# Substitutions in a nanobody against a Burkholderia YCII-related protein

The surface covered by this nanobody was a patch of helices and adjoining loops on a YCII-related protein from Burkholderia, where hydrophobic side chains lay among arginines and acidic residues. All structures and outcomes here came from computation, and none was measured at the bench.

Target sequence (possibly one domain of the protein): MQPVRAARTRDARRHIERPLCYKDWLTGARCAGDIQGPFMYVIDIHYNASLERIDDALERHRAYLQPLFDRGIFIAAGPKVPREGGVILAARIDRDELDAILETDPFVTEGLATYRVTEFRITRAAQGFNVPALP

Starting nanobody: EVQLAESGGGLVEPGGSLRLSCAASGRVRRRLSMGWGRQAPGKQRELVATIFRRGITFYVDSVKGRFTISRDNAKNTVYLQMNSLKPEDTAVYYCNALNISEPGKFEGSWGQGTQVTVSS

In silico complex, binder last:
């Protein structure tokens, strides 16, 4: 779990922040009470096995990924270049929930890869990037 | 273990509204999300709206702005408010839950479905 800062995003124009919640307005942004902005995770996968063994498990790994993509938990995934592992972007769930999901990945249960997870807040994004919305 | 009971489907004219309800019962270690999928005749089932524990929501583009998912934690119930309904929204709507069943294992559950028909 990441610590939450109580940073006021507000510039000094007296625009009160409204703790109330951008969340219920659907524009989502600034919610009082914690560091605001959508959270995402970068899941850094490192292969501990030959690419042949990774390829043998790839179909099971993809089947594991699909329901998570369907629900919007996983946003994007792909192999690293060079192919020493992979990267998954994830959102919308708590870190302990993500950890539990990752333990079910065939790459993990079959001893083929290890994961490192970095959580970050999205404070800037290019136009057209589909940033996961806050409630 | 998790049992999902949908209600609220029916026949409605284009432009109309319906509100679906889904009551969840049964024991789970941890519920990750609840939501709604739909299956139109001759098509594959698609998830259309999801709500997560923190209240974060996710919608597919085809229903954004028209459908709203919400929940009542006291009743273990999620709702789908469907406004501005179109004939292409005609489908069986299924409640969905994604849960952690035991450490290192997650699974999804689907309800039995409720028919929504949008027709003049």
């Amino acid at each position: 779990m990441q610590p939450v800062r109580a940073a006021r995003t507000r510039d000094a124009r007296r625009h009160i922040e409204r703790p109330l919640c951008y969340k219920d307005w659907l524009t989502g942004a600034r919610c009082a009470g914690d560091i605001q902005g959508p959270f995402m995770y970068v899941i850094d996968i490192h292969y501990n096995a030959s690419l042949e063994r990774i390829d043998d498990a790839l179909e099971r790994h993809r089947a594991y990924l699909q329901p998570l993509f369907d629900r919007g938990i996983f946003i994007a995934a792909g192999p690293k270049v060079p192919r020493e592992g992979g990267v998954i972007l994830a959102a919308r769930i708590d870190r302990d929930e993500l950890d539990a999901i990752l333990e079910t990945d065939p790459f993990v249960t079959e001893g083929l890869a290890t994961y490192r997870v970095t959580e970050f807040r999205i404070t800037r994004a290019a136009q057209g990037f589909n940033v996961p919305a806050l409630p | 273990e998790v049992q999902l009971a949908e209600s609220g489907g029916g026949l409605v004219e284009p432009g109309g509204s319906l509100r679906l309800s889904c009551a969840a019962s049964g024991r789970v270690r941890r519920r990750l999300s609840m939501g709604w999928g739909r299956q139109a005749p001759g098509k594959q089932r698609e998830l259309v709206a999801t709500i997560f524990r923190r209240g974060i929501t996710f919608y597919v583009d085809s229903v954004k702005g028209r459908f709203t998912i919400s929940r009542d934690n006291a009743k273990n119930t999620v709702y789908l408010q469907m406004n501005s309904l179109k004939p292409e929204d005609t489908a069986v709507y299924y409640c969905n839950a994604l849960n952690i069943s035991e450490p290192g294992k997650f699974e999804g559950s689907w309800g039995q479905g409720t028919q929504v028909t949008v027709s003049s």

Numbering ran sequentially along each chain, with no antibody scheme. Initially, the binder's CDR1 lay against target Asp96, Glu97 and Ile101, CDR2 covered Arg71 to Ile73 and Arg92 to Asp94, and CDR3 reached Arg71 and a hydrophobic patch around Tyr64 and Leu68. Each mutant was compared with the baseline, meaning the best design up to that point.

## Gly55Trp

Gly55Trp, in CDR2, was predicted to diminish binding. The glycine had only grazed target Pro135, and the mutant could not be docked reliably. A bulky indole may have been hard to accommodate, or the loop may have needed glycine's flexibility.

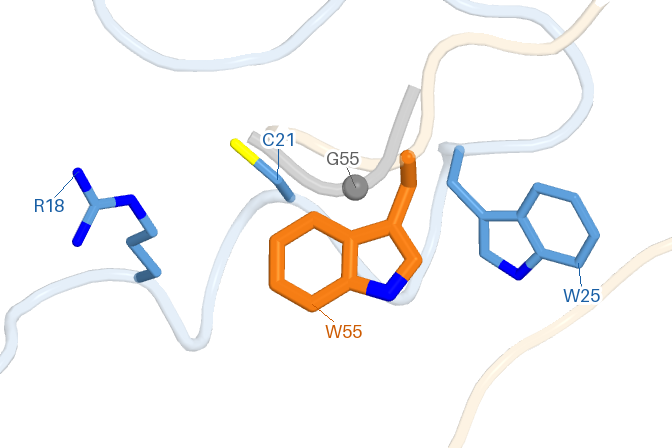
Gly55Trp with target Arg18, Cys21 and Trp25; close-ups show the old side chain in gray, the new one in orange and target residues in blue. Only one of the repeated predictions is pictured each time, with dashes for its possible hydrogen bonds; the text follows the consensus of the predictions, so the two can differ.

## Phe58Gln

The Phe58Gln mutant was expected to be a weaker binder. The CDR2 phenylalanine had rested against target Arg71, Gly72 and Arg92, while glutamine gave no dependable pose. A flat ring suits the long arginine side chains, and a flexible amide probably replaced it poorly.

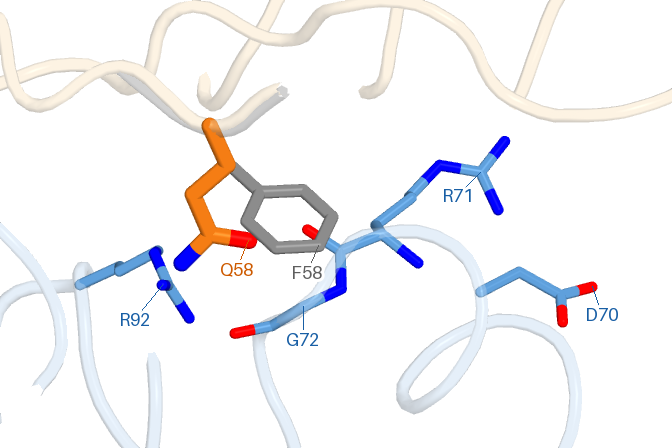
Phe58Gln laid onto the baseline pose, with target Asp70, Arg71, Gly72 and Arg92.

## Arg54Phe

Predicted binding diminished with Arg54Phe. This CDR2 arginine had packed against target Asp94 and formed a salt bridge with it. The mutant's placement was uncertain, but phenylalanine plausibly left that carboxylate without a polar partner.

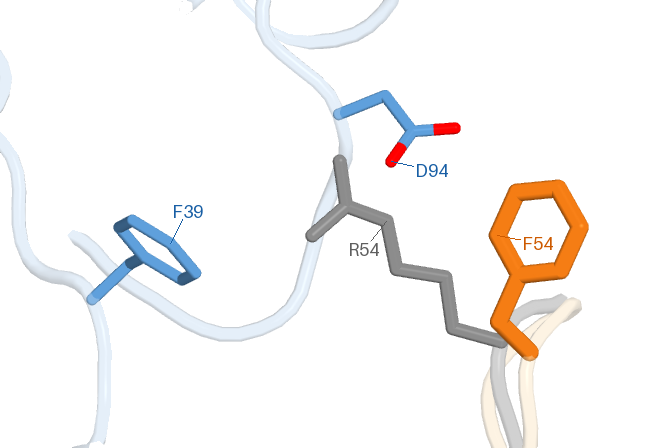
Arg54Phe superimposed on the baseline pose, with target Phe39 and Asp94.

## Ile56Leu

Ile56Leu was also expected to make a weaker binder. The CDR2 isoleucine had leaned on target Arg92, and no convincing complex emerged with leucine. Since the two are isomers, shape may have mattered, though the contacts did not show how.

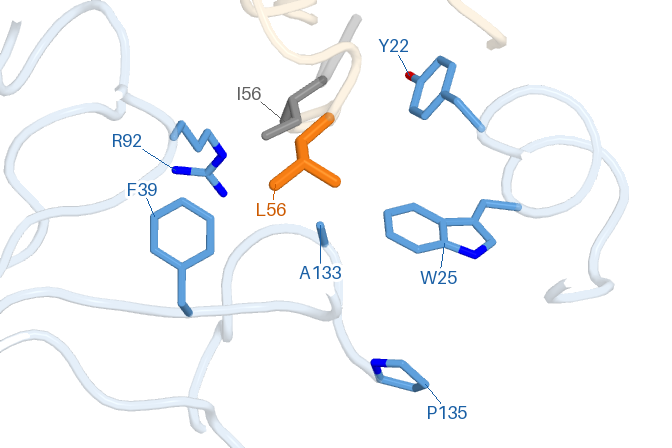
Ile56Leu with target Tyr22, Trp25, Phe39, Arg92, Ala133 and Pro135.

## Thr50Ala

Replacing Thr50 with alanine was predicted to diminish binding. This CDR2 threonine had only brushed target Arg71, which hardly explained why the mutant lacked a reliable pose. Its branched side chain may have supported the nanobody's own structure.

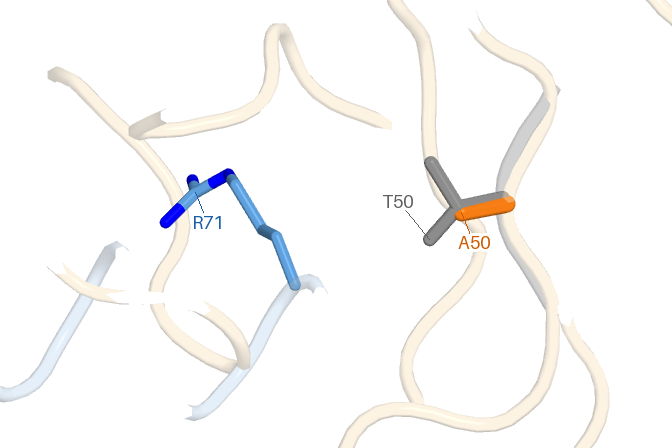
Thr50Ala laid onto the baseline pose, with target Arg71.

## Thr50Gln, Arg53Tyr and Gly104Leu

Together, Thr50Gln, Arg53Tyr and Gly104Leu gave what was expected to be a weaker binder, with no trustworthy pose. In the baseline, CDR2 Arg53 had formed a salt bridge with target Glu97, while binder Thr50 skimmed target Arg71 and CDR3 Gly104 skimmed target Glu103 and Thr104. Losing the charge pair was a plausible cause, but the substitutions could not be separated.

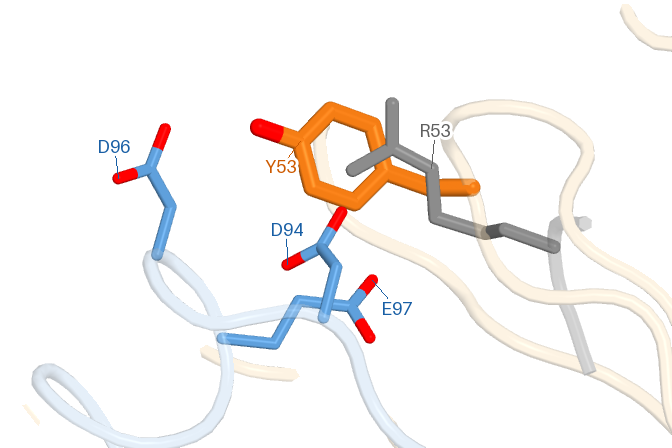
Arg53Tyr with target Asp94, Asp96 and Glu97.

## Leu32Asn, Arg53Asn and Asn96Arg

The combination of Leu32Asn, Arg53Asn and Asn96Arg was predicted to diminish binding. CDR1 Leu32 had packed on target Glu97 and Ile101, binder Arg53 had paired with Glu97, and CDR3 Asn96 had hydrogen-bonded to target Arg71. The mutant found no settled position. Reduced hydrophobic contact, a lost salt bridge or repulsion between arginines could each have contributed.

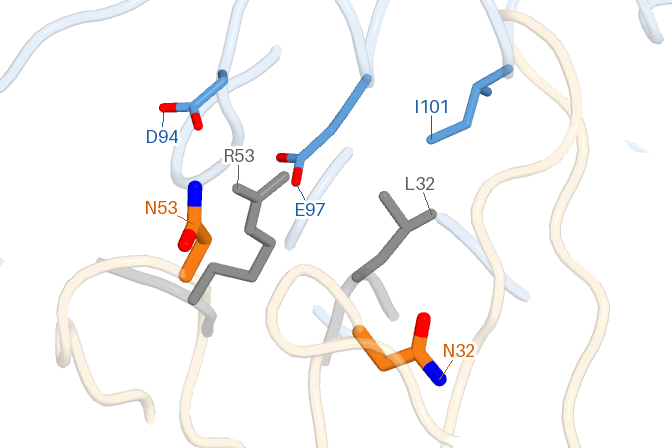
Arg53Asn and Leu32Asn overlaid on the baseline pose, with target Asp94, Glu97 and Ile101.

## Gly55Ser

With Gly55Ser, the nanobody was expected to be a weaker binder. The glycine's faint contact with target Pro135 gave way to an uncertain pose. As both serine and tryptophan fared poorly, bulk alone seemed an unlikely explanation, and CDR2 may have required a backbone conformation that glycine adopts most easily.

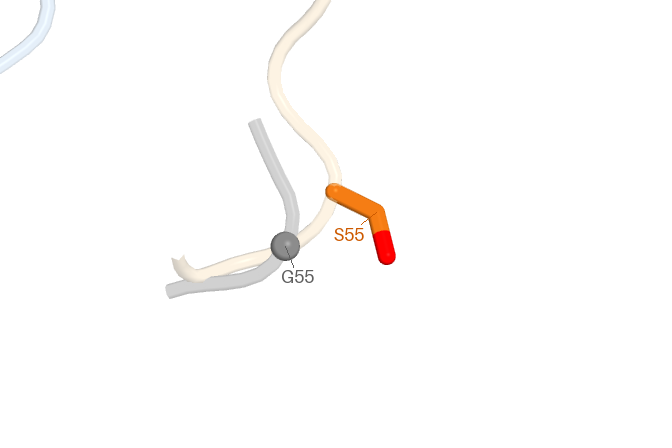
Gly55Ser, with no target residue near enough to be drawn.

## Gly104Asn

Gly104Asn was predicted to boost binding, and this mutant became the baseline. The glycine had lightly touched target Glu103 and Thr104, whereas the asparagine made no consistent target contact.

Instead, the pose shifted. Binder Arg53 gained a salt bridge to target Asp96 and packing on Glu97, and binder Ile100 met target Ile101. Meanwhile, binder Arg30, Leu32 and Leu47 lost their packing on target Glu97, Ile101 and Asp70, respectively. The benefit therefore looked indirect, perhaps arising from the shape of CDR3.

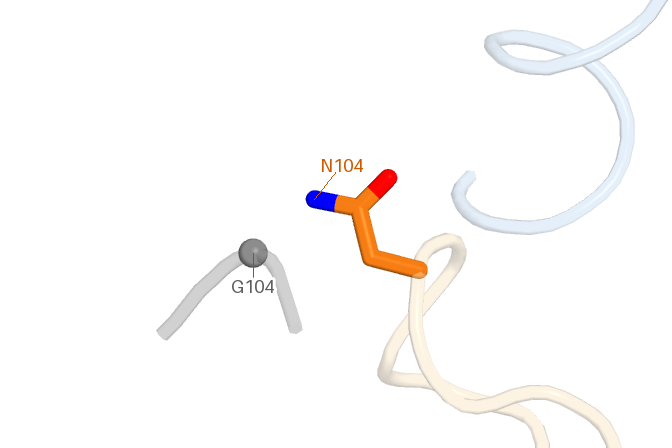
Gly104Asn, with the previous binder laid onto the new pose and no target residue close enough to draw.

## Phe52Arg, Phe58Leu and Asn96Arg

The mutant carrying Phe52Arg, Phe58Leu and Asn96Arg was expected to be a far weaker binder. CDR2 Phe52 had packed on target Ile73, Arg92 and Ile93, and binder Phe58 on target Arg71, Gly72 and Arg92. Binder Asn96 by then only grazed Arg71. No credible pose remained, possibly because aromatic packing was removed while positive charge was added near target arginines. No single substitution could be blamed.

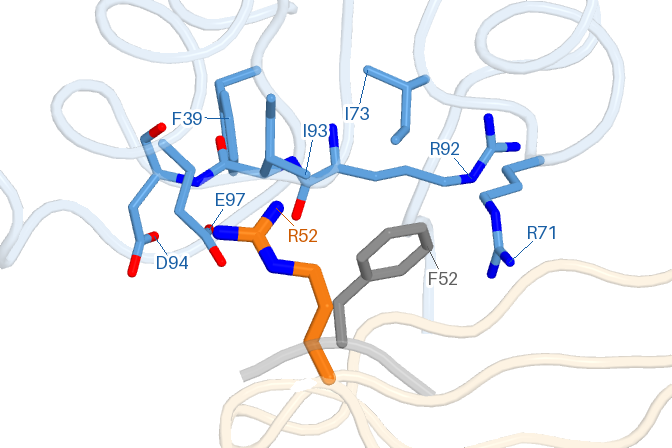
Phe52Arg laid onto the baseline pose, with target Phe39, Arg71, Ile73, Arg92, Ile93, Asp94 and Glu97.

## Arg53Ser

Arg53Ser alone was predicted to diminish binding sharply. In this baseline, the arginine had formed salt bridges with target Asp94 and Asp96 and packed on Glu97; the serine mutant could not be placed with confidence. This suggested that the acidic cluster needed a long, positive side chain, consistent with the earlier mutants containing tyrosine or asparagine here.

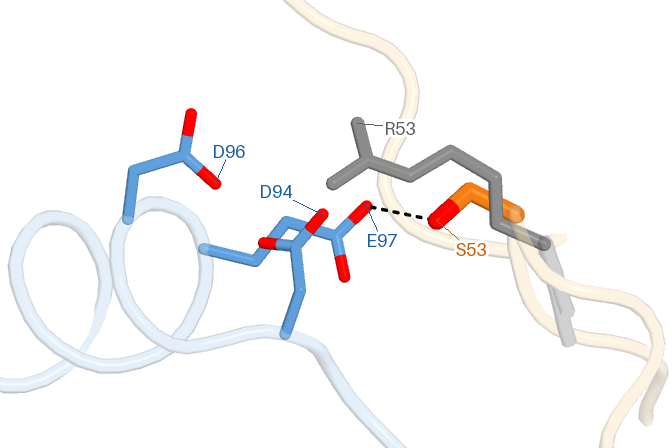
Arg53Ser with target Asp94, Asp96 and Glu97.

## Arg54Asn, Ile56Asn and Gly108Asp

Arg54Asn, Ile56Asn and Gly108Asp together were predicted to boost binding, and all were carried into the new baseline. At binder position 54, asparagine kept the packing on target Asp94 and traded the salt bridge for hydrogen bonds to Asp94 and the backbone of target Arg92. Binder Ile56 had packed on target Phe39 and Arg92; Asn56 retained the Arg92 contact and also hydrogen-bonded to its backbone. In CDR3, Gly108 had made no stable contact, whereas Asp108 formed a salt bridge with target Arg71.

The pose moved again. Binder Arg30, Leu32 and Thr50 gained packing on target Ala100, Ile101 and Arg71, respectively, while binder Arg53 lost its bridge to Asp94 and Phe106 left Arg71. Credit could not be divided, but short amides appeared to suit this target loop, offering hydrogen bonds that the earlier phenylalanine and leucine side chains could not.

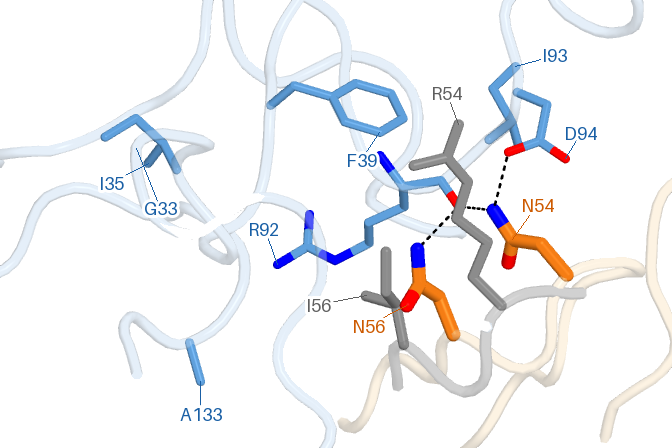
Arg54Asn and Ile56Asn with target Gly33, Ile35, Phe39, Arg92, Ile93, Asp94 and Ala133.

## Leu32Ile

Leu32Ile left predicted binding essentially unchanged, so the baseline kept leucine. Leucine had packed on target Glu97 and Ile101, and isoleucine held only Ile101. That hydrophobic contact may have been the part that mattered.

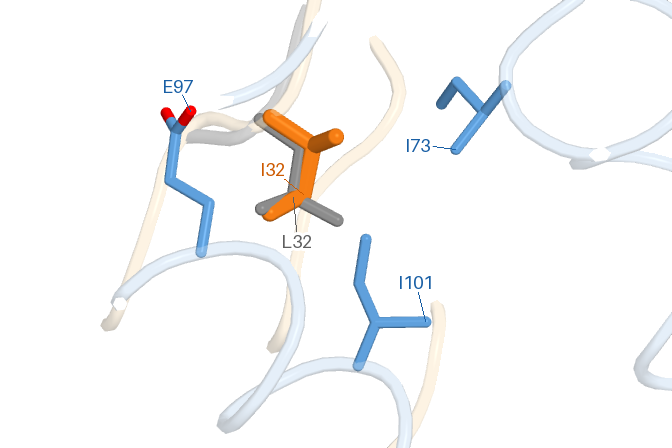
Leu32Ile with target Ile73, Glu97 and Ile101.

## Phe52Tyr

The Phe52Tyr mutant was expected to be a weaker binder and was set aside. Like phenylalanine, tyrosine packed on target Ile73, Arg92 and Ile93, but it exchanged packing on Arg71 for a hydrogen bond to that residue's backbone. Elsewhere, binder Thr50 lost target Arg71 and binder Phe106 lost target Pro67. The new bond apparently did not repay the disturbed packing or the cost of stripping water from a hydroxyl.

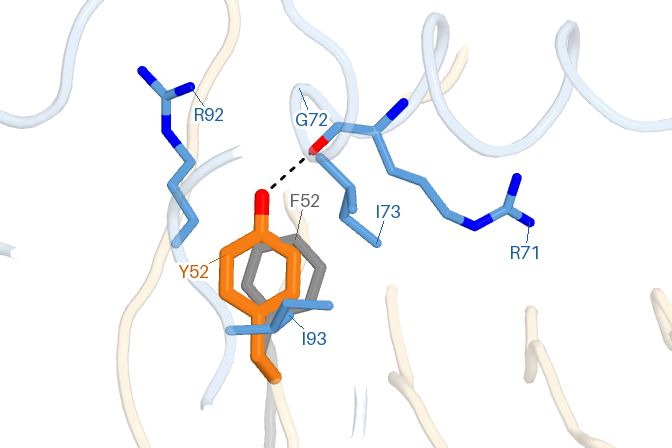
Phe52Tyr with target Arg71, Gly72, Ile73, Arg92 and Ile93.

## Phe106Leu

A predicted boost in binding followed Phe106Leu, which joined the baseline. The CDR3 phenylalanine had contacted target Tyr64, Pro67, Leu68 and Ile101, while leucine kept only Tyr64 and Leu68. However, binder Asn104 gained a hydrogen bond to the backbone of target Glu103. The smaller hydrophobic side chain may have let the loop settle more favorably against the helices.

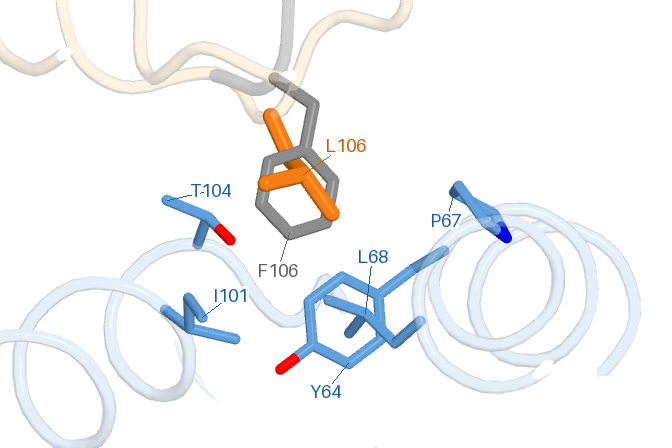
Phe106Leu with target Tyr64, Pro67, Leu68, Ile101 and Thr104.

## Arg30Ile

Arg30Ile was expected to bind about as well as the baseline and was not retained. The CDR1 arginine had formed a salt bridge with target Asp96 and packed on Ala100, which isoleucine merely brushed. New packing of binder Leu32 on target Glu97, and of binder Ile100 on target Ile101, may have compensated.

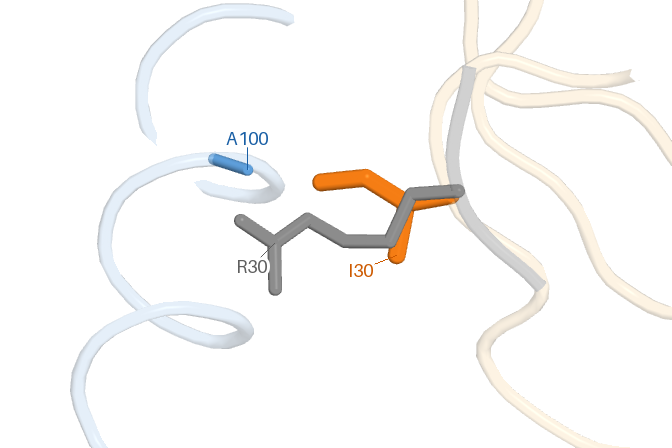
Arg30Ile with target Ala100, the previous binder laid onto the new pose.

## The resulting design and what the target favored

The best design carried Arg54Asn, Ile56Asn, Gly104Asn, Phe106Leu and Gly108Asp. It was expected to be a much stronger binder than the starting nanobody, although confidence in its modelled interface was only moderate.

Final nanobody: EVQLAESGGGLVEPGGSLRLSCAASGRVRRRLSMGWGRQAPGKQRELVATIFRNGNTFYVDSVKGRFTISRDNAKNTVYLQMNSLKPEDTAVYYCNALNISEPNKLEDSWGQGTQVTVSS

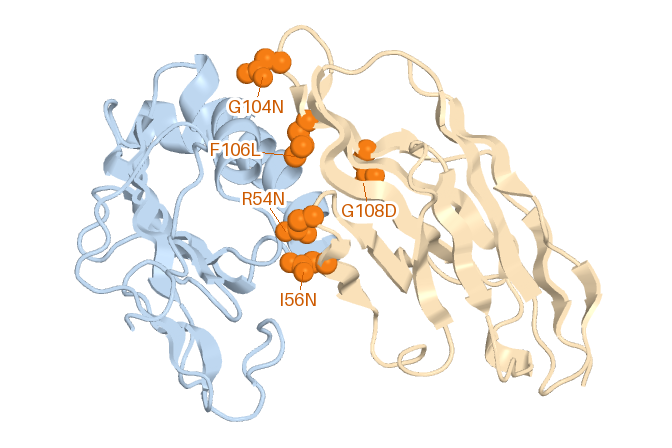
The final complex, with the target in pale blue, the binder in pale orange and side chains differing from the start as orange spheres.

The predictions favored phenylalanines at binder positions 52 and 58, covering the target's Arg71 to Ile73 and Arg92 to Ile93 segments, and an arginine at 53 facing the acidic cluster around target Glu97. Asparagines at binder 54 and 56 along the target's Arg92 backbone, and aspartate at 108 opposite target Arg71, were favored as a set. In CDR3, the models preferred asparagine at 104 and a leucine at 106 against target Tyr64 and Leu68. Binder position 32 accepted leucine or isoleucine beside target Ile101, and the salt bridge from binder Arg30 appeared dispensable.

The predictions argued against replacing binder Gly55 or Thr50, removing the charge at 53, adding a hydroxyl to Phe52, or putting phenylalanine at 54 or leucine at 56. Extra positive charge near target Arg71 and Arg92 also looked unfavorable, though it was tested only alongside other substitutions.